# Mutating a minibinder against the RimM PRC barrel domain

The target is the PRC barrel domain of ribosome maturation factor RimM from Desulforamulus reducens: EGNYYIFQIVGLKVVDENEQELGTVAQVLQTGANDVYVVKRSEGKDILIPAIKSVVKEINITEGKMKVELLEGL

The starting binder is an 83-residue minibinder: SMSLEEKVKKIKEYIDNGDYESAKSLVKEVLGSEEVREFSEGLKKFFNKYMGDENKDKELIARVLRVLLYYLIAELEKRKAQQ

Modelled complex:
Amino acid sequence: EGNYYIFQIVGLKVVDENEQELGTVAQVLQTGANDVYVVKRSEGKDILIPAIKSVVKEINITEGKMKVELLEGL
Amino acid sequence: SMSLEEKVKKIKEYIDNGDYESAKSLVKEVLGSEEVREFSEGLKKFFNKYMGDENKDKELIARVLRVLLYYLIAELEKRKAQQ
């Protein structure tokens, strides 16, 4: 399940593996193969999330959540 | 010549050491190679959007390079699993 419309992804709350909030998806950058999710935080710089299985662990549209595992240096 | 795996390792080293110009050059070389052509086509557009000479924001450049690194690592892992 990796086929979502952009409107389904923008606005999702992004949490880490410990359910700690990282930010909210503000934009989806389409690359033709995999997307990049731009995650905005209340403070700090945007996080750029590559939409690959090693990083994006769960998308729950009903709960409005995206769970990610941030790899080293990401 | 260096293998894809060796290039990806070198890119990581350049980024970790803050040598973003060398990282940028090697990423461009990899994304332009025939070996990753079908995988990299959309990533070239992403690279070009952020790696142009106009962009002086080193923190943004480093973060975009890190994203590109992880796409390359994921592709390497796929290829190893198919062998």

The target site combines hydrophobic strand residues (L29, V36, L48, P50) with loops that carry T31 to D35, K45, I52 and the terminal stretch L71 to L74. The starting binder meets it with helices 3 and 4. All structures and binding outcomes here are computed, and none has been tested by experiment. Each round mutates the best design so far, and only mutations described as kept carry forward.

## Round 1: G42M/L43T

In binder helix 3, G42 grazes target T31 and G32, and L43 rests against T31. The binder with G42M/L43T is predicted to bind less avidly than the starting design. It has no reliable docked structure, so contacts cannot explain the loss.

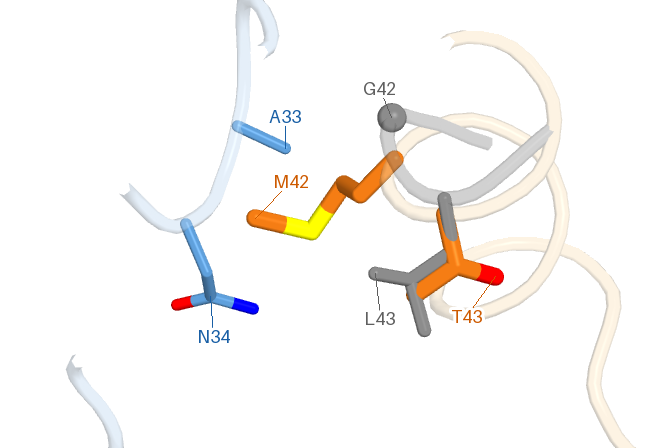
G42M/L43T near target A33 and N34, with the old binder overlaid on the new pose, old side chains in gray, new ones in orange and target residues in blue. Only one of the repeated predictions is pictured each time, with dashes for its possible hydrogen bonds; the description keeps to bonds found in a majority of the models.

## Round 2: F39I/R66Y

Binder loop residue F39 lightly touches target A33, while R66 in helix 4 lies against target G73. Once F39I/R66Y is in place, predicted binding is far tighter, and both mutations are kept.

Y66 contacts target L74, and I39 has no stable partner. The binder shifts, bringing its L60 onto target L29 and L48 and its R63 onto L48, while helix 3 gives up some packing. An aromatic ring may suit the target's leucine-rich end better than arginine does, although the two mutations are not separated.

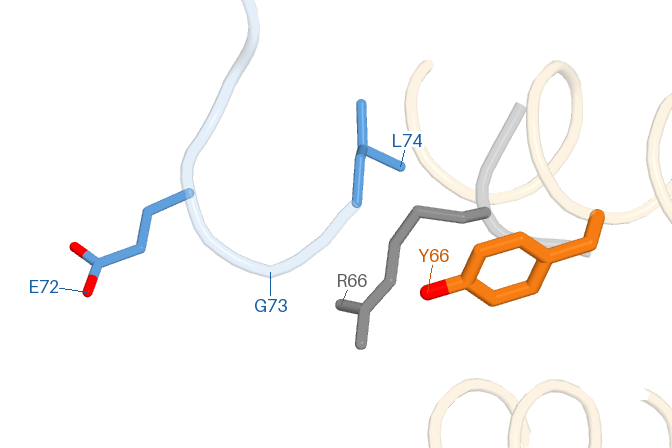
R66Y beside target E72, G73 and L74.

## Round 3: L60Y/L68F

In binder helix 4, L60 covers target L29 and L48, and L68 covers target T31 and V36. L60Y/L68F greatly weakens predicted binding. The binder has no dependable placement, possibly because the rings are too bulky for spaces that accommodate leucine.

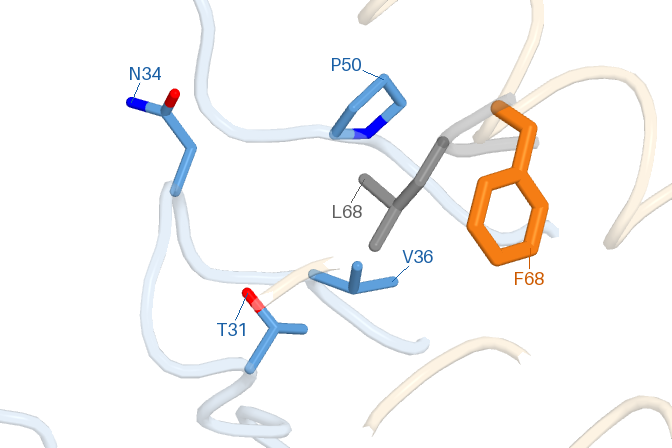
L68F among target T31, N34, V36 and P50.

## Round 4: G42E/E59Q

Binder G42 just reaches target A33, and E59 in helix 4 forms a salt bridge with target K45. The G42E/E59Q binder is expected to bind far less avidly than the best design so far. E42 presses against target G32 and A33, while Q59 only brushes K45. The lost charge pair, a carboxylate crowded against the target loop, or both could be responsible.

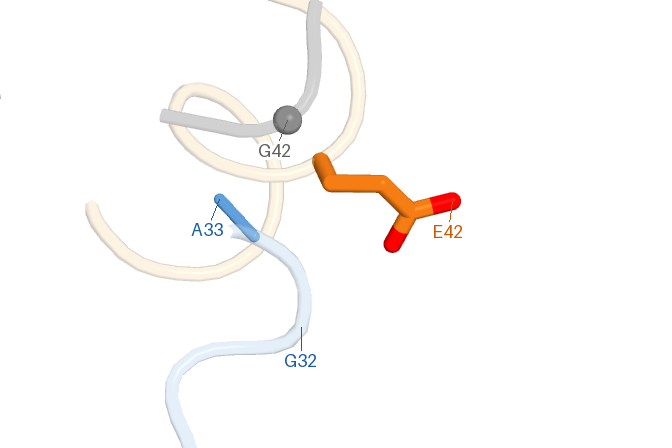
G42E beside target G32 and A33.

## Round 5: K12H/E59Q

K12 in binder helix 1 skims target G73 and L74, and binder E59 pairs with target K45. With K12H/E59Q in place, modelled binding is far looser. No trustworthy pose emerges. Sharing E59Q with the previous round casts suspicion on removing that negative charge, but neither round tests it alone.

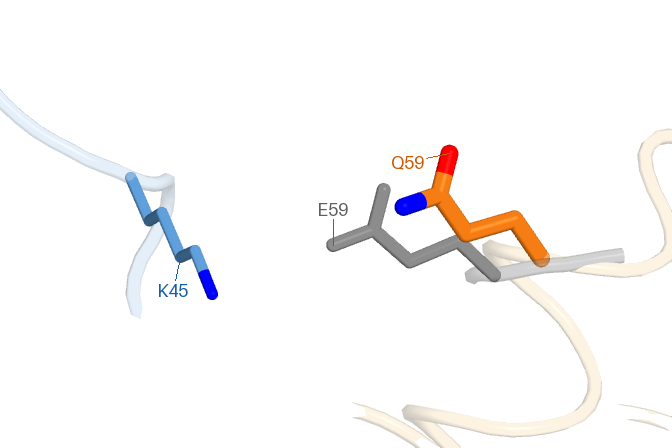
E59Q near target K45.

## Round 6: D16E/L60Y

D16 in binder helix 1 has no lasting target contact, whereas binder L60 sits on target L29 and L48. D16E/L60Y weakens predicted binding. In a shifted pose, Y60 hardly reaches L48, E16 approaches the negative target E72, and binder E59 loses its salt bridge. Poorer packing and less favorable electrostatics may both contribute.

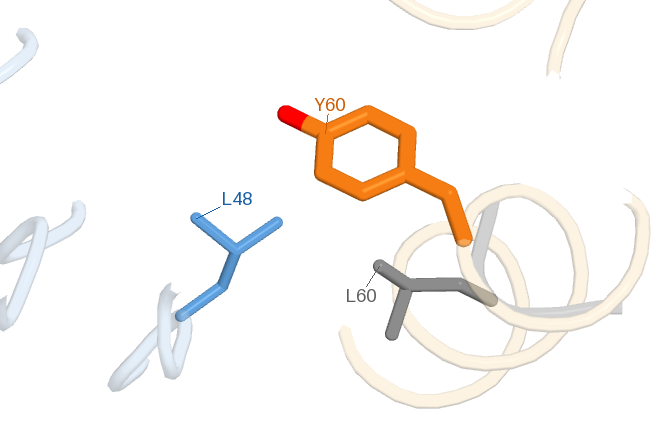
L60Y near target L48, with the old binder overlaid on the new pose.

## Round 7: S33N/G52D/L68N

Binder loop residues S33 and G52 do not engage the target, while binder L68 lies on target T31 and V36. The triple mutant is predicted to bind about as avidly as the best design so far, which stays unchanged.

N68 hydrogen-bonds to target N34, including its backbone, and the mutated loop residues remain unengaged. The new bonds may offset lost packing, including that of binder Y70 on target L71 and L74.

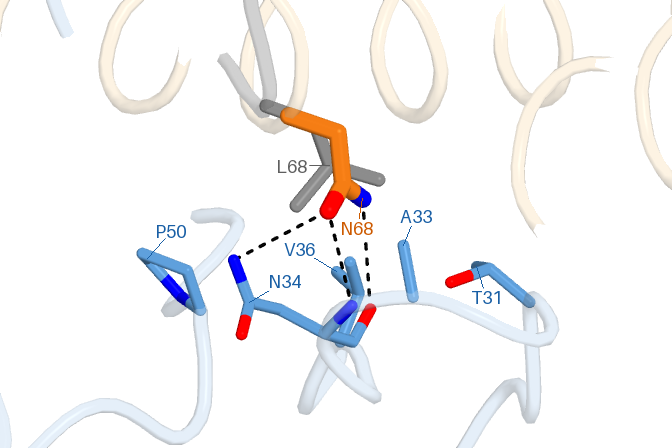
L68N among target T31, A33, N34, V36 and P50.

## Round 8: I39E/L72F

Neither I39 in the binder loop nor L72 in helix 4 holds a target contact. Once I39E/L72F is introduced, computed binding is slightly looser. The new side chains also stay clear of the target, so any effect is probably indirect. Nearby packing rearranges, with binder L60 leaving target L29 and binder Y66 leaving target L74.

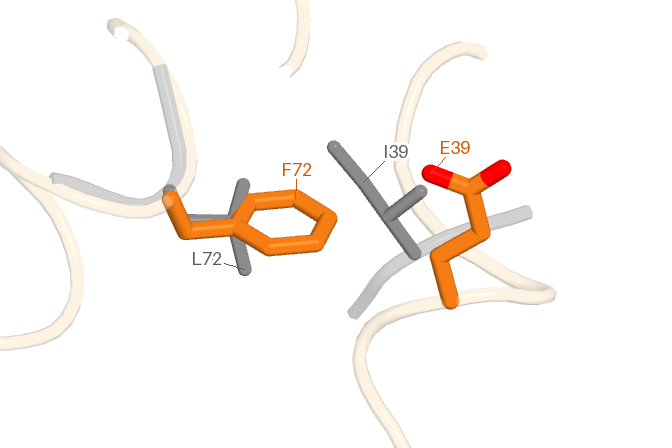
I39E/L72F, with no target residue close enough to draw.

## Round 9: R63W/L68N

R63 in binder helix 4 hydrogen-bonds to the backbone of target D46 and leans on target L48; binder L68 contacts target T31 and V36. R63W/L68N sharply weakens predicted binding.

W63 retains the L48 contact but lacks the hydrogen bond, and N68 bonds to the backbone of target N34. Because L68N is tolerated in round 7, losing the arginine is the likelier cause.

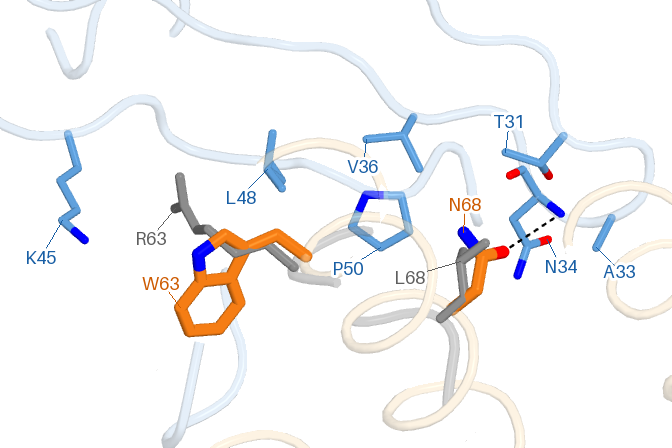
R63W/L68N with target T31, A33, N34, V36, K45, L48 and P50.

## Round 10: L60Y/L68Y/Y71W

Y71 in binder helix 4 nestles among target P50, I52, V55, L71 and L74 and bonds to the backbone of target L71. Binder L60 and L68 cover target L29/L48 and T31/V36, respectively. The binder with L60Y/L68Y/Y71W is expected to bind far less avidly than the best design so far. It cannot be placed with confidence, perhaps because three enlarged side chains overfill the contact face.

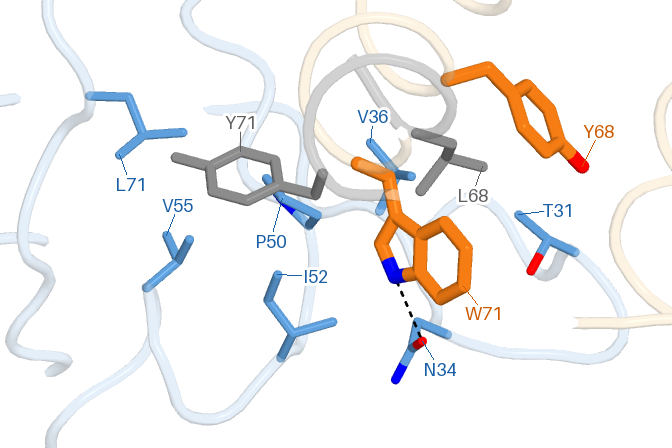
L68Y/Y71W with target T31, N34, V36, P50, I52, V55 and L71.

## Round 11: K49Q/Y71L

K49 in binder helix 3 has no regular partner on the target, while binder Y71 occupies the patch around target P50, I52 and L71. With K49Q/Y71L in place, predicted binding is tighter, and both mutations are kept.

Binder L71 contacts target N34, P50 and I52, and binder L68 also gains N34. Since Q49 stays off the target, the leucine is the more plausible contributor. A smaller hydrophobic side chain may seat well enough to outweigh the lost hydrogen bond.

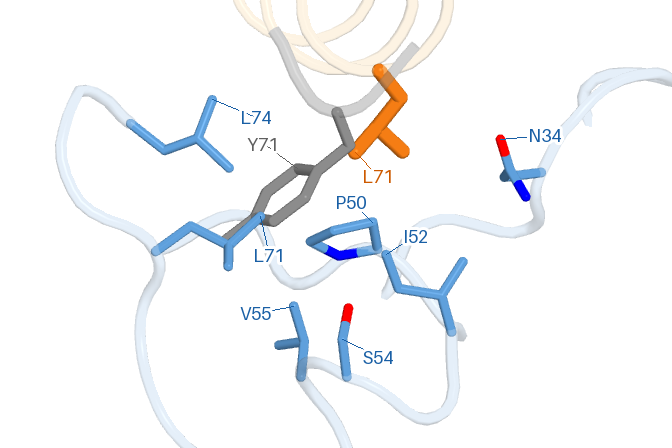
Y71L among target N34, P50, I52, S54, V55, L71 and L74.

## Round 12: G52D/Y66R/I73E

Binder Y66 bonds to the backbone of target G73 and rests on target L74; binder G52 and I73, the latter in helix 4, make no persistent contact. G52D/Y66R/I73E slightly weakens predicted binding.

R66 lies along target E72 and G73, while D52 and E73 of the binder remain unengaged. The pose shifts and brings binder D16 near target E72. This repulsion and the missing tyrosine contacts may account for the small loss.

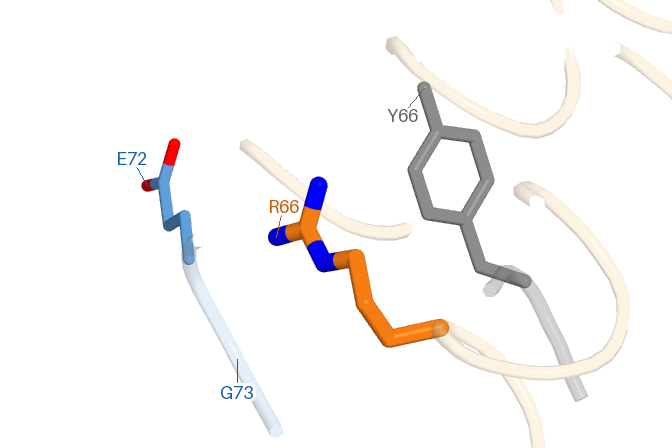
Y66R beside target E72 and G73, with the old binder overlaid on the new pose.

## Round 13: K10R/Y66R

K10 in binder helix 1 lacks a stable target contact, and binder Y66 again starts on target G73 and L74. The K10R/Y66R binder is predicted to bind less avidly than the best design so far. R10 finds no partner, and R66 settles on target E72 and G73 with the same wider changes as in round 12. That repetition points to Y66R as the cause.

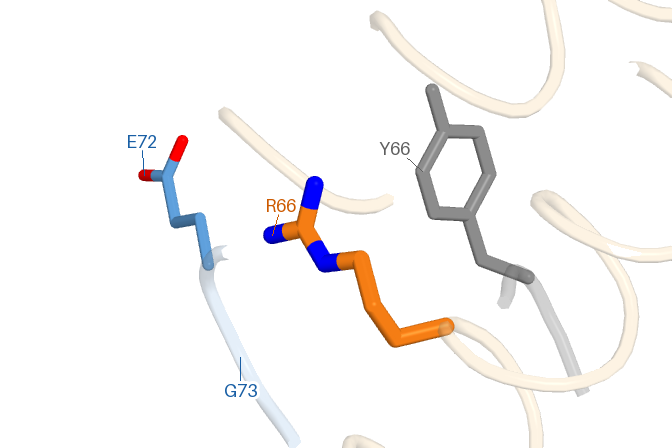
Y66R near target E72 and G73, with the old binder superposed on the new pose.

## Round 14: E38D/G52P/L60E

Binder loop residues E38 and G52 are unengaged, and binder L60 now touches target L48. Once E38D/G52P/L60E is introduced, modelled binding is far tighter, and all three mutations are kept.

E60 only grazes target K45, and D38 and P52 stay off the target. The binder moves, placing its I39 on target G32 and A33 while losing its E59 salt bridge and Y66 hydrogen bond. Proline may stiffen its loop, and glutamate may suit the positive charge of K45, but the contacts do not explain so large a gain.

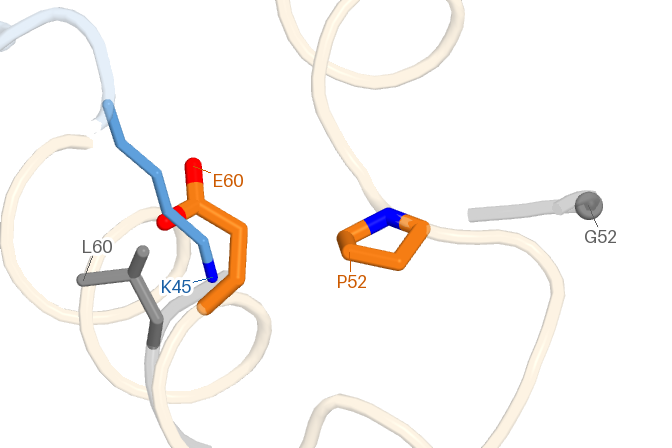
G52P/L60E with target K45, the old binder overlaid on the new pose.

## Round 15: K10R/E54D

Neither binder K10 nor binder loop residue E54 contacts the target consistently. K10R/E54D has essentially no effect on predicted binding and is not kept. The interface is unchanged, as seems reasonable for charge-preserving mutations outside it.

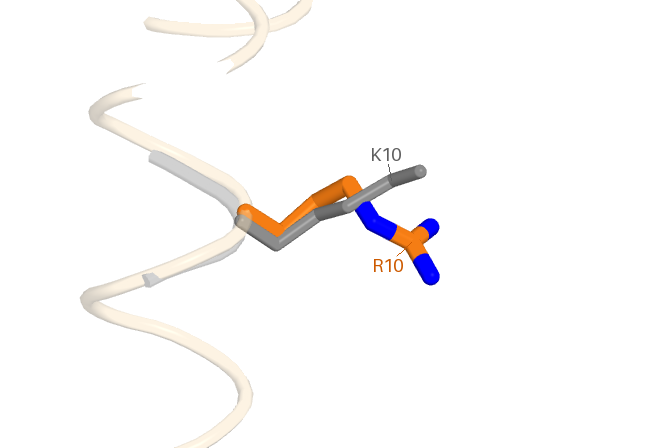
K10R, with no target residue near enough to draw.

## Round 16: D16E/G42D/Y70K

Binder D16 lies near target E72, and binder G42 skims target T31. Y70 in helix 4 packs against target L71 and L74 and bonds to the E72 backbone. The binder with D16E/G42D/Y70K is expected to bind far less avidly than the best design so far.

K70 reaches target P50, I52 and L74 without that bond, D42 presses on T31, and E16 still faces a like charge. Binder I39 and L43 both leave target A33. Placing lysine on a hydrophobic patch and crowding the target loop are both plausible costs.

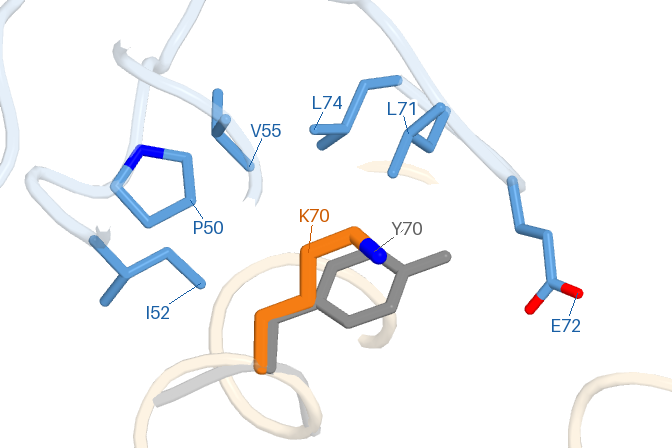
Y70K among target P50, I52, V55, L71, E72 and L74.

## Round 17: F46I/V67Q

F46 in binder helix 3 spans target L29, V36 and L48, and V67 in helix 4 lightly touches target V36, L48 and L74. F46I/V67Q greatly weakens computed binding. I46 retains only L29, while Q67 sits against L48 and L74. Reduced coverage of the strands and a polar amide among leucines may each be unfavorable.

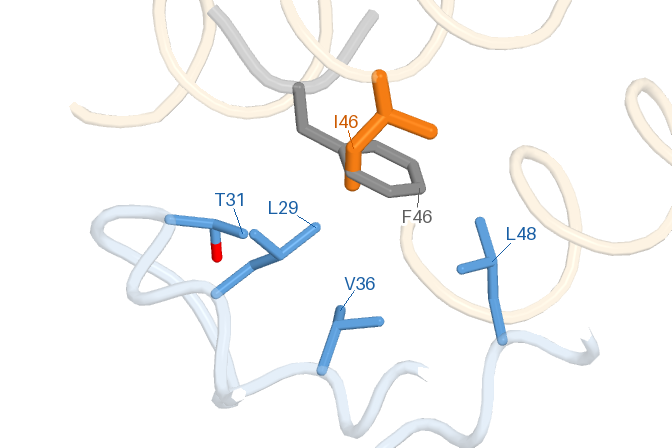
F46I with target L29, T31, V36 and L48.

## Round 18: I39F/Y66R

Binder I39 now rests on target G32 and A33, and binder Y66 on target E72 and G73. With I39F/Y66R restoring the starting residues, predicted binding is far looser.

F39 keeps only A33, R66 has the same partners as the tyrosine, and binder L43 loses its backbone hydrogen bond to target T31. The larger ring at 39 may disturb the fit against that loop, while earlier rounds also implicate R66.

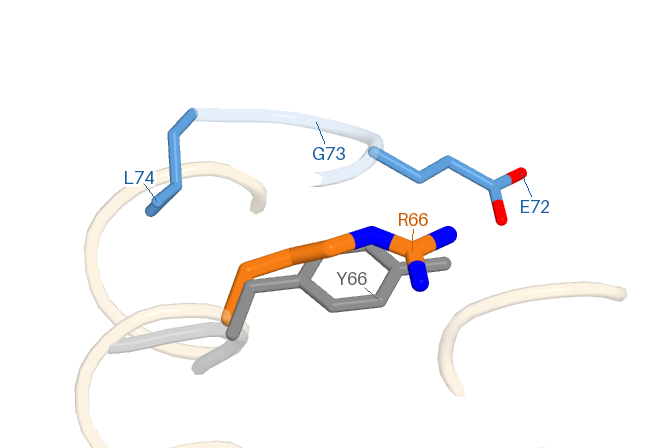
Y66R beside target E72, G73 and L74.

## The final design: E38D/F39I/K49Q/G52P/L60E/R66Y/Y71L

The best design overall arises in round 14, includes the mutations from rounds 2 and 11, and is predicted to bind far more tightly than the start. Its sequence is: SMSLEEKVKKIKEYIDNGDYESAKSLVKEVLGSEEVRDISEGLKKFFNQYMPDENKDKEEIARVLYVLLYLLIAELEKRKAQQ

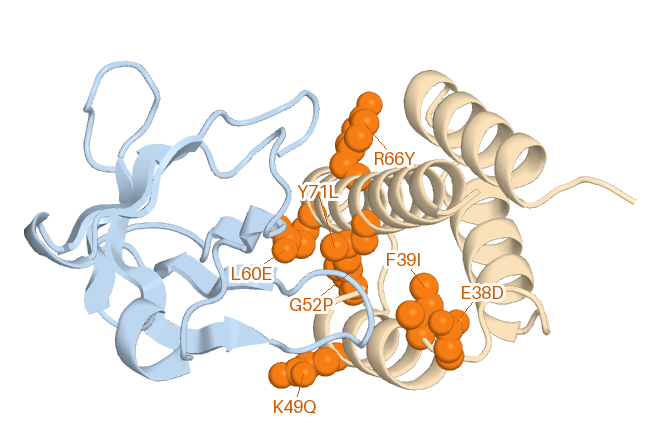
The whole final complex, with the target pale blue, the binder pale orange and side chains that differ from the start as orange spheres.

## What the predictions favor

The confidently modelled final interface centers on hydrophobic coverage of the target strands. Binder F46 and Y50 lay aromatic rings over target L29 and L48, binder L71 fits against target N34, V36 and P50, and binder A74 meets target I52. Aliphatic binder residues I39 and L43 line the target's T31 to A33 loop, with L43 adding a backbone hydrogen bond. Binder tyrosines 66 and 70 hold the target's terminal stretch. Polar contacts join binder D57 to target K45 and binder K78 to target N34, and the predictions appear to favor acidic residues near K45 even when the salt-bridge partner changes.

Because mutations always come in groups, preferences at single binder positions remain inferences. The predictions disfavor variants that replace G42, put aromatic rings at 60 or 68, neutralize E59, or exchange R63 for tryptophan. They likewise argue against arginine at 66, lysine at 70, and shrinking F46 while making V67 polar.